# Mutational analysis of a minibinder against a 16S rRNA aminocarboxypropyltransferase

The target was the 16S rRNA aminocarboxypropyltransferase from unclassified Thermoplasmatales.

Target sequence: MLDADDAIQKPRILFAYLGEDDPTKSTMLKLKRFGLAEKTGMKKISQTLSLTPFADVFVTPADSAIILERGISVIDGSWARIEGIRNLRMRFPRKLPLLVPANPVNFGKPGKLSSVEAIAAALYICGFRSSSTLVLSKFNWGMQFLKVNMEPLEEYSSCSSQEDVTKAESLFF

Starting binder sequence: MTEEEKEKAKEEAKRLFQMLYDGEGDDDDDDNEEYDRKDKERWKKFFELQDLFKKNGVEFDYDFVKV

A model of the two together, with the target as the first chain:
């Protein structure tokens, strides 16, 4: 019906930053410097659609309403630190189906997305394609992420159930 | 670690995480440098306690935030 990208509405993008030693490696702090993401605390994160590998529920296009209403978020930190707070309760926790990272740290390692790649993928799946492209455009490898994942992202964006996502994932991985 | 040291460390970790969850200070204030500094210090201490627990085989339940 309404395409989430046919209006000037931009989803809010939020993150919690766990205080890594080298902040220049954070893709979310880079987005904050461009005014495209907001650093916030865990309480507000818990009220958004929160991307976490520990969720039981895949992102689907049905999540677009939650993202528009409450924003989308990620916890930005090392895997060890993120795992250390895995028991944090979230209202709308979501995981991503498998995708191939294009960032130089985890290039080609399925499931090892940077925070900006995770955000961009969820935005793409939920129909916020302009926002997805915009955040990726701030990284030299960002457009390559969409190119490498074009077929799985299109398939995931057509899913209406958790089973659909699982089937779509098995087509590519 | 003694049992008393374990319990004290667990209570401190719970206290730090609750503060990090509640967002001590106003999260709506942009560029609040004092809040960001305290937030970073609390995360550092929390993860130092987590490392201490791993090193000493201490089990700690992090599912303690009330919604």
């Amino acid at each position: 019906m309404l395409d989430a990208d046919d209006a000037i509405q931009k989803p809010r993008i939020l993150f919690a930053y766990l205080g890594e030693d080298d902040p220049t490696k954070s893709t979310m702090l880079k987005l904050k410097r461009f005014g495209l993401a907001e650093k916030t605390g865990m309480k507000k994160i818990s009220q958004t659609l929160s991307l976490t590998p520990f969720a039981d529920v895949f992102v689907t296009p049905a999540d677009s309403a939650i993202i528009l209403e409450r924003g989308i978020s990620v916890i930005d930190g090392s895997w060890a630190r993120i795992e250390g707070i895995r028991n944090l309760r979230m209202r709308f926790p979501r995981k991503l189906p498998l995708l191939v990272p294009a960032n130089p740290v985890n290039f080609g390692k399925p499931g090892k997305l940077s925070s900006v790649e995770a955000i961009a993928a969820a935005l793409y799946i939920c129909g916020f394609r302009s926002s997805s492209t915009l955040v990726l455009s701030k990284f030299n490898w960002g457009m390559q992420f969409l190119k490498v994942n074009m077929e799985p992202l299109e398939e995931y964006s057509s899913c209406s159930s958790q089973e659909d996502v699982t089937k779509a994932e098995s087509l590519f991985f | 670690m003694t049992e008393e040291e374990k319990e004290k460390a667990k209570e401190e970790a719970k206290r730090l995480f609750q503060m990090l969850y509640d967002g001590e200070g106003d999260d709506d204030d942009d560029d609040n440098e004092e809040y960001d500094r305290k937030d970073k210090e609390r995360w550092k201490k929390f993860f130092e306690l987590q490392d201490l627990f791993k090193k000493n085989g201490v089990e700690f339940d992090y599912d303690f935030v009330k919604v």

All structures and outcomes reported here were computed rather than measured, and remain unverified predictions.

## 1. Q50L+Y62F

For Q50L+Y62F, the model expected binding to rise sharply, and this variant became the working design. In the binder's second helix, L50 lost glutamine's hydrogen bond to the target's G84 backbone but still rested against that residue. In a binder loop, Y62 had touched only the target's N87, whereas F62 also reached I85 and L88. The binder shifted, bringing its V65 and V67 onto the target's L88 and M90, while its Y21 left L88 and its W43 left I85. Removing the hydroxyl plausibly let the ring settle among nonpolar side chains, although neither mutation was tested alone.

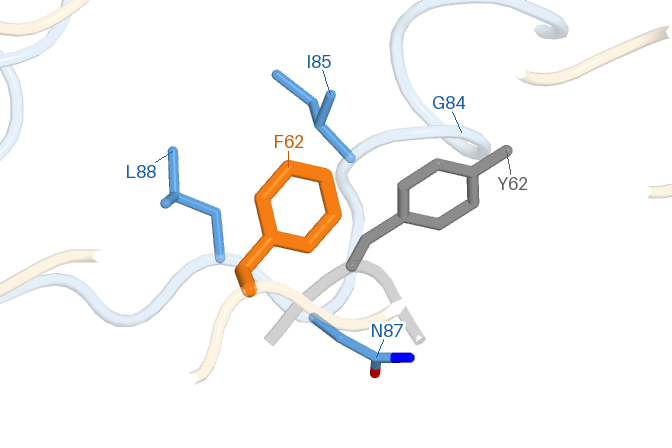
Y62F beside target G84, I85, N87 and L88, with the old side chain gray, the new one orange and target residues blue. Each close-up shows one of several predicted models, with close polar atoms joined by dashes; the text follows the consensus of the predictions, so the two can differ.

## 2. D26E+L50M+F62E

D26E+L50M+F62E likely made a far poorer binder than the working design. The binder's loop residue E26 gained hydrogen bonds to the target's T40 and the backbone of G41. However, M50 lost its hold on target G84, and E62 gave up I85 and L88, merely grazing N87. A carboxylate probably could not replace a ring on this hydrophobic patch.

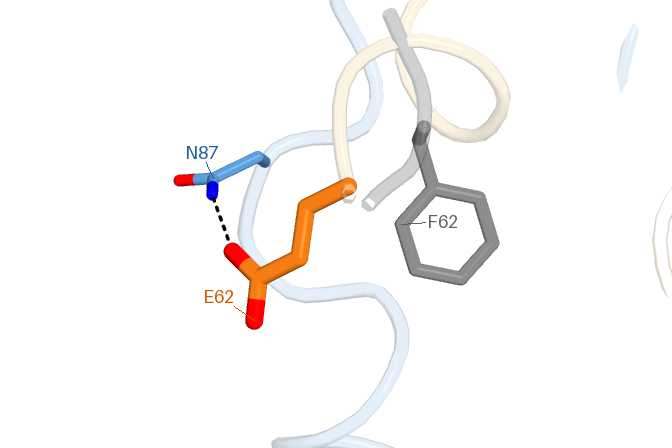
F62E near target N87, with the earlier binder superimposed on the new pose.

## 3. F17Q+D63E

The predicted verdict on F17Q+D63E was greatly reduced binding. No reliable complex emerged, so the new contacts were unknown. F17, in the binder's first helix, had lain against the target's L88, and loop residue D63 had formed a salt bridge with the target's R89. Since glutamate retained the charge, making position 17 polar seemed the likelier cause.

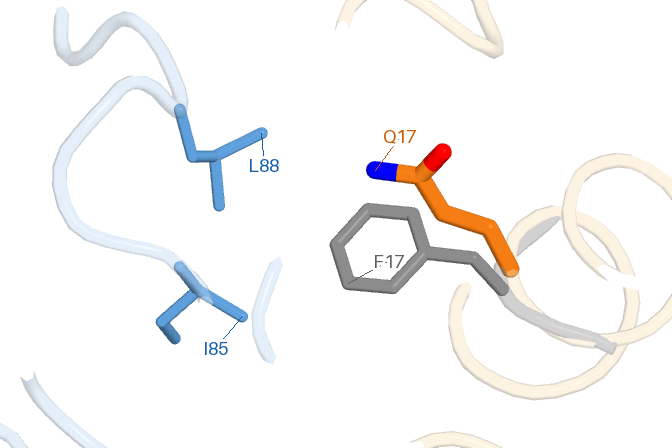
F17Q near target I85 and L88, with the variant superimposed on the earlier pose.

## 4. Y21F+F47I

Set against the working design, Y21F+F47I was predicted to bind far less well, and could not be placed with confidence. The binder's Y21, in the first helix, had contacted the target's M42 and K43 and hydrogen-bonded to S46 and the K43 backbone. Its F47, in the second helix, had spanned the target's L18, R81 and I85. Losing the hydroxyl, the broad ring at 47, or both could have been responsible.

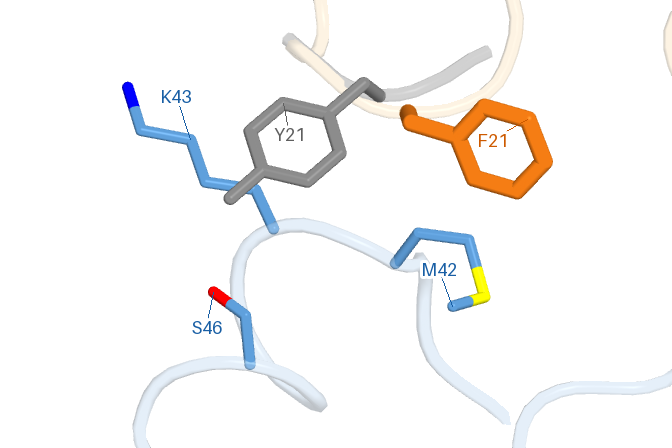
Y21F near target M42, K43 and S46, with the variant overlaid on the earlier pose.

## 5. F62V+V67S

F62V+V67S seemed to diminish predicted affinity. The binder's V62 retained the target's I85 and L88 but not N87, and its C-terminal S67 retained R89 but not M90. Binder V65 also left L88. New contacts, including a hydrogen bond from binder D61 to N87, apparently failed to offset the smaller nonpolar surface at the two mutated positions.

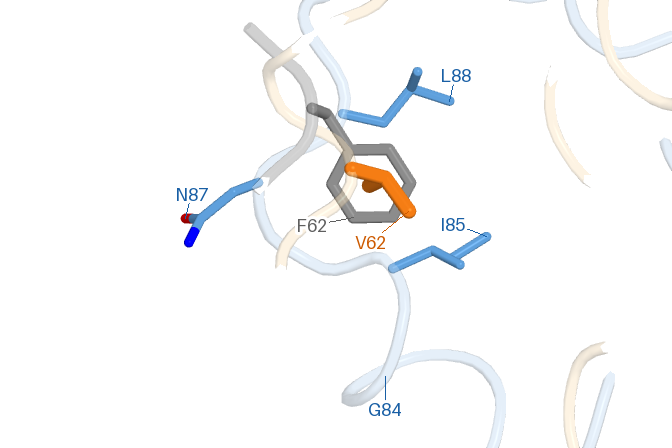
F62V beside target G84, I85, N87 and L88.

## 6. Y21H+F62I+V67A

With Y21H+F62I+V67A on the binder, predicted binding was far down on the working design, and no dependable arrangement was found. The original residues had covered the target's M42 and K43, its I85, N87 and L88, and its R89 and M90, respectively. Shrinking all three probably removed too much packing.

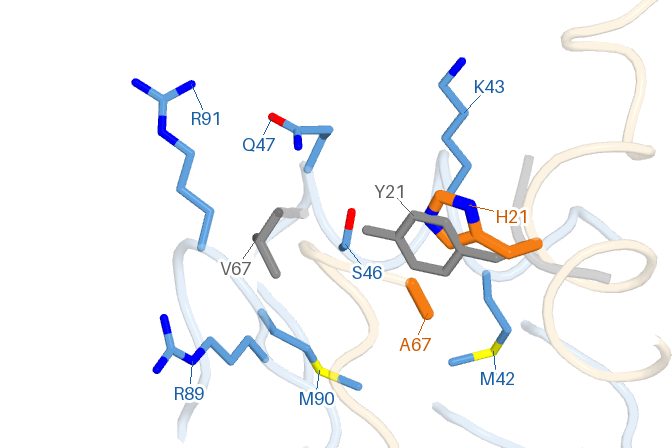
Y21H and V67A with target M42, K43, S46, Q47, R89, M90 and R91.

## 7. D63Y+V67D

For D63Y+V67D, the model expected binding to fall steeply and offered no credible complex. The first mutation removed the binder's acidic partner for target R89, while the second put a charge where valine had met R89 and M90. An aspartate beside methionine would be costly to strip of water, but the two effects could not be separated.

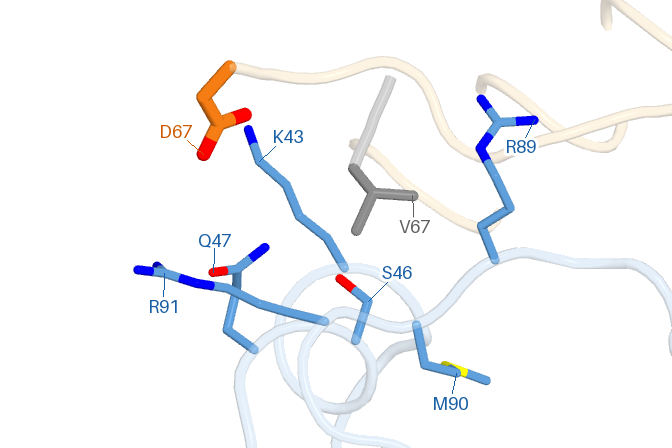
V67D near target K43, S46, Q47, R89, M90 and R91, with the variant overlaid on the earlier pose.

## 8. F47V+F62H

F47V+F62H likely gave a much poorer binder, whose position on the target remained unresolved. Both of the binder's original phenylalanines had touched the target's I85, with F47 extending to L18 and F62 to L88. The shorter valine and more polar histidine presumably covered this hydrophobic surface less well.

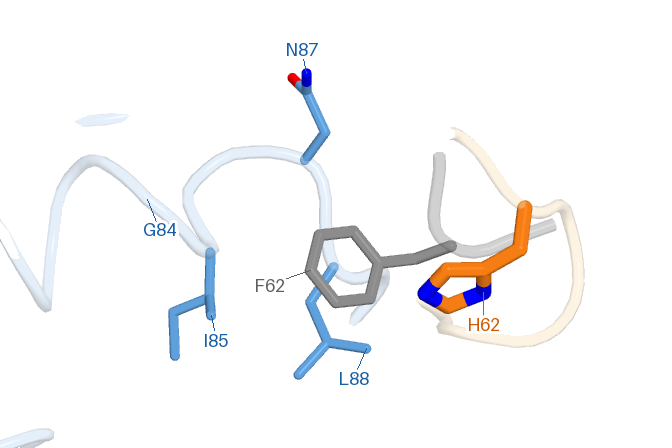
F62H near target G84, I85, N87 and L88, with the variant superimposed on the earlier pose.

## 9. Y21W+D30I

The predicted verdict on Y21W+D30I was improved binding, and both mutations entered the working design. The binder's W21 lost tyrosine's hydrogen bond to target S46 but packed against M42, K43, S46 and L88. The backbone bond to K43 persisted, and binder residues 20 and 21 added backbone bonds to M42, although F62 left N87 and V65 loosened from L88. Loop position 30 made no lasting contact before or after, which pointed to the larger indole ring as the probable, but unproven, source of the gain.

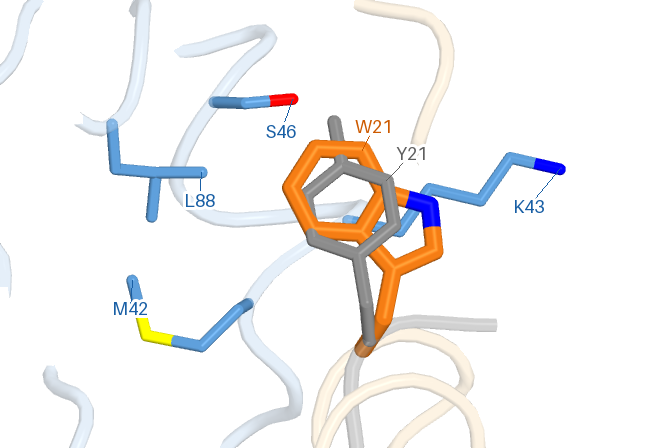
Y21W beside target M42, K43, S46 and L88.

## 10. F47S+V67W

Compared with the working design, F47S+V67W showed inferior predicted binding. The binder's S47 kept only the target's R81, abandoning L18 and I85, while W67 met the same R89, M90 and R91 that valine had by then reached. Binder F17 and W43 picked up M42 and I85, respectively, but apparently could not make up for the missing ring.

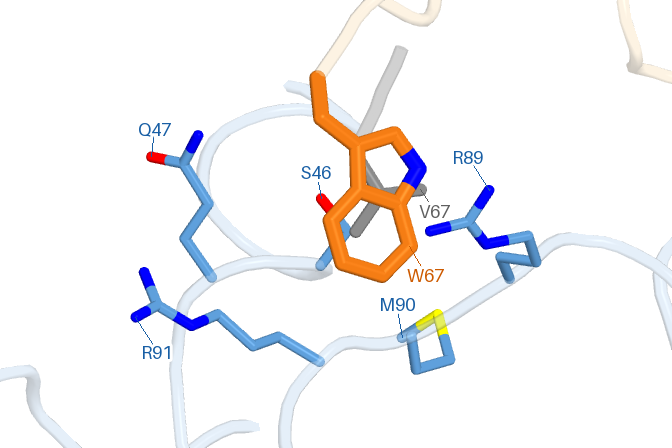
V67W with target S46, Q47, R89, M90 and R91.

## 11. F62W+V65A

F62W+V65A seemed to diminish predicted affinity severely. The binder's W62 added target N87 to I85 and L88, and loop position 65 only brushed L88 with either side chain. Elsewhere, binder W21 lost L88 and binder L50 lost G84. The bulkier ring may therefore have gained its own contact by displacing other parts of the interface.

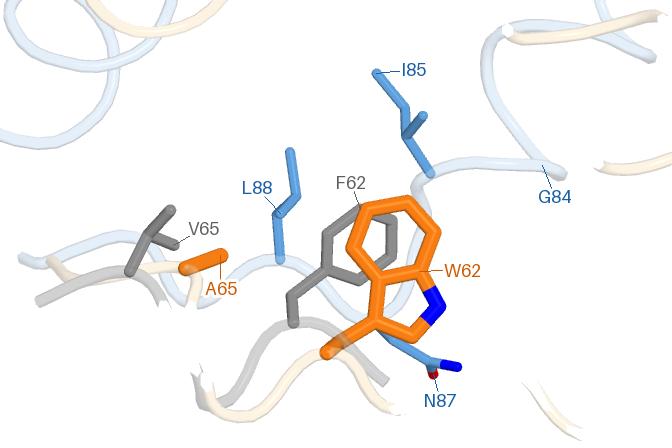
F62W and V65A beside target G84, I85, N87 and L88.

## 12. F46Y+F47D+V67Q

With F46Y+F47D+V67Q on the binder, predicted binding dropped far below that of the working design, and no trustworthy complex was obtained. F46, in the second helix, had only skimmed the target's I85. The other mutations placed an acid where F47 had covered L18 and I85, and an amide where V67 had covered M90, probably a poor match in both places.

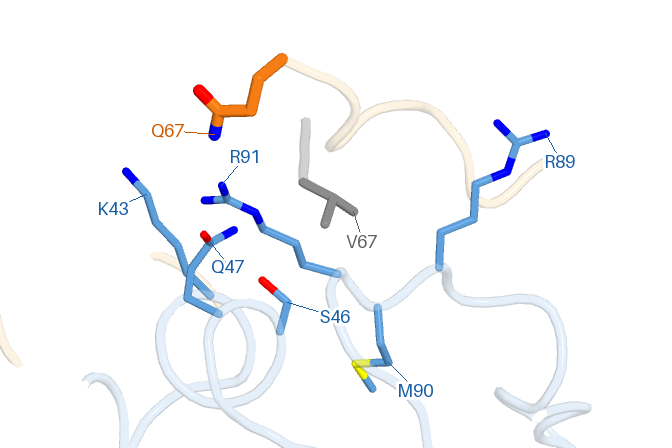
V67Q near target K43, S46, Q47, R89, M90 and R91, with the variant overlaid on the earlier pose.

## 13. D39K+L50K

For D39K+L50K, the model expected a large fall in binding. The binder's D39, in the second helix, had formed a salt bridge with the target's K39, whereas the substituted lysine only grazed G41. Binder K50 hydrogen-bonded to the target's G84 backbone, but the binder shifted and its L20 lost the backbone bond to M42. Replacing attraction with repulsion at the target's K39 was a plausible cause.

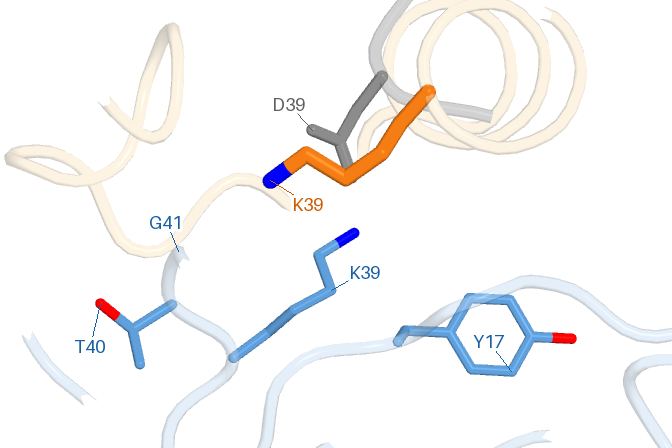
Binder D39K beside target Y17, K39, T40 and G41.

## 14. K44Y+F47W

K44Y+F47W likely produced a poorer binder than the working design. In the second helix, K44 had scarcely reached the target's R81, while Y44 hydrogen-bonded to the target's D21. Binder W47 preserved the packing against L18, R81 and I85 and added a hydrogen bond to the L18 backbone. These apparently favorable contacts did not explain the decline.

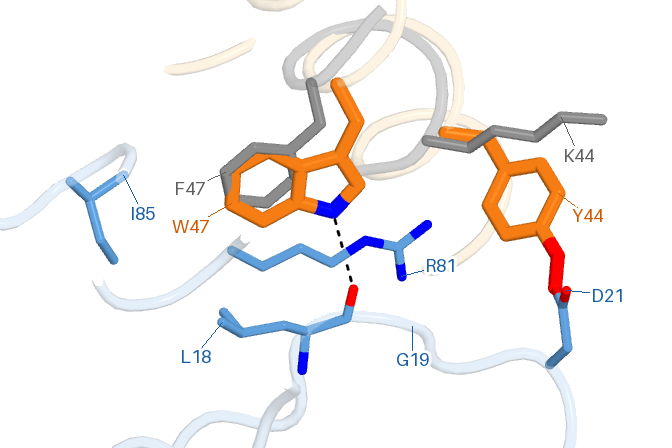
F47W and K44Y with target L18, G19, D21, R81 and I85.

## 15. L20M+D36Y+D39K

The predicted verdict on L20M+D36Y+D39K was reduced binding. Both acids in the binder's second helix had paired with the target's K39. After mutation, Y36 only brushed the target's Y17, L29 and K39, and the new lysine found no stable partner. Binder M20 also lacked leucine's backbone bond to M42. The result again suggested that the target's K39 favored acidic neighbors.

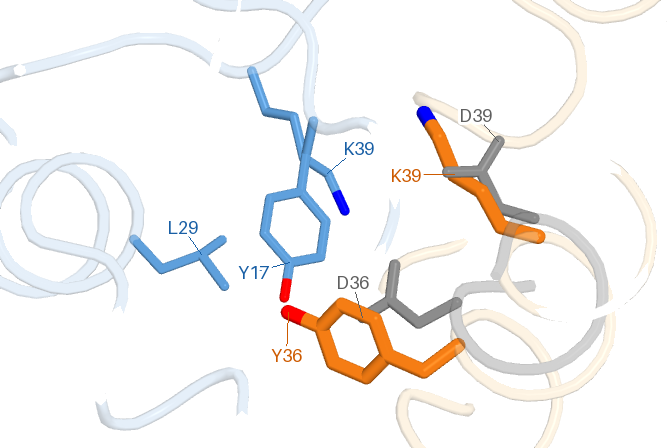
Binder D36Y and D39K near target Y17, L29 and K39, with the earlier binder superimposed on the new pose.

## 16. K40N+L50Q

Set against the working design, K40N+L50Q was about equal in predicted binding and was not retained. Position 40, in the binder's second helix, went from no persistent contact to a marginal one with the target's Y17 and K39. Restoring Q50 lost the contact with target G84 at no evident cost, suggesting that the first variant had owed more to Y62F than to Q50L.

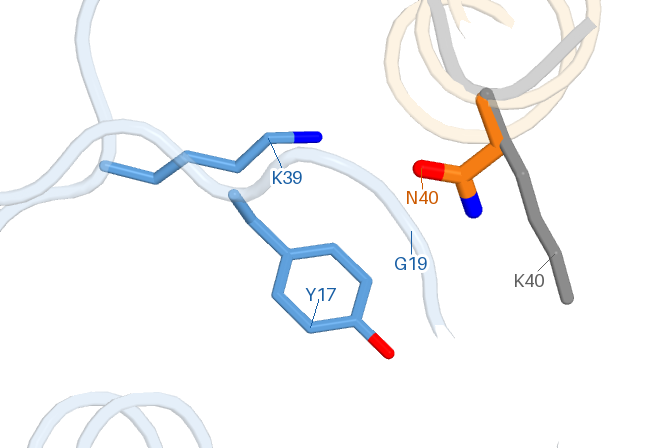
K40N near target Y17, G19 and K39.

## 17. G25P+N32S+K45R

G25P+N32S+K45R seemed to enhance predicted affinity, and all three mutations joined the working design. Neither loop position 25 nor second-helix positions 32 and 45 held a steady contact with the target, before or after. Proline may have stiffened the binder's loop, but the contacts offered no explanation and no single mutation could be credited.

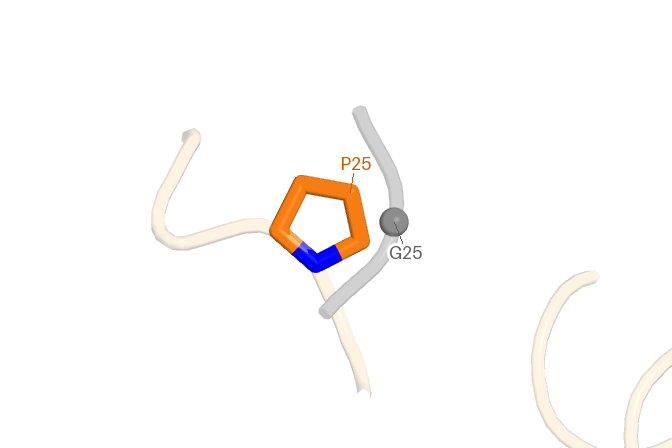
G25P, with no target residue close enough to be drawn.

## 18. D36Q+F47L+V65I

With D36Q+F47L+V65I on the binder, predicted binding was sharply down. Q36 lost the salt bridge to the target's K39, and L47 kept R81 but neither L18 nor I85. The unmutated binder D39 also lost its salt bridge, and binder L20 and W21 lost their backbone bonds to M42. Closer packing of I65 against the target's L88 apparently counted for less than these losses.

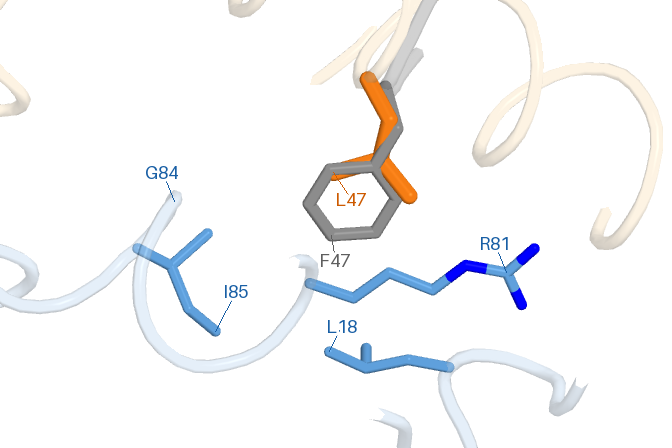
F47L beside target L18, R81, G84 and I85.

## 19. F17Y+Y35F

For F17Y+Y35F, the model expected binding to fall markedly. The binder's F17 had packed against the target's M42 and L88, but Y17 only skimmed L88 and R89. In the second helix, F35 exchanged a faint contact with target K39 for packing on G41. The binder moved, gaining a salt bridge from its D22 to R89 but losing its backbone bonds to M42 and K43. As with glutamine, a polar group at position 17 seemed ill suited to these nonpolar neighbors.

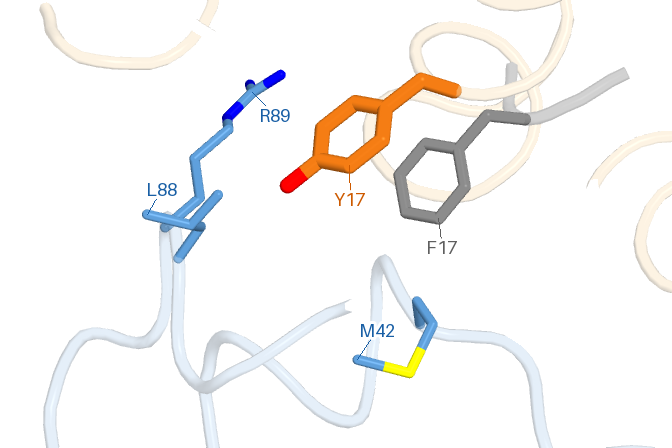
Binder F17Y beside target M42, L88 and R89.

## The final design and the preferences of the target

The best design was variant 17, which carried Y21W, G25P, D30I, N32S, K45R, Q50L and Y62F. It was predicted to bind far better than the starting binder, with a confidently modelled interface.

Final binder sequence: MTEEEKEKAKEEAKRLFQMLWDGEPDDDDIDSEEYDRKDKERWKRFFELLDLFKKNGVEFDFDFVKV

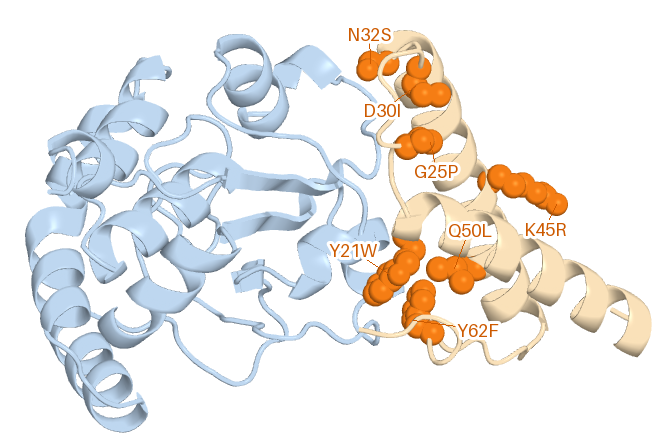
The final complex, with the target pale blue, the binder pale orange and side chains differing from the start shown as orange spheres.

The predictions favored an aromatic core over the target's L18, M42, I85 and L88. On the binder, this meant phenylalanine at 17, 47 and 62, tryptophan at 21, and the unmutated W43, which covered L18 and M42 and hydrogen-bonded to the target's Y17 backbone. Backbone bonds from binder residues 20 and 21 to the target's M42 and K43 accompanied this packing. At the edges, the predictions favored aspartates at binder positions 36 and 39 facing the target's K39, and valine at 67 against R89, M90 and R91. Position 50 accepted leucine or glutamine.

Because mutations were always combined, these preferences were inferences. Even so, every variant that replaced F17, F47, F62 or V67 in the working design was predicted to bind less well, including those that introduced tryptophan. The predictions argued against polar or smaller residues in the core, against removing the acids that faced the target's K39, and against accepting extra hydrogen bonds at the expense of established packing.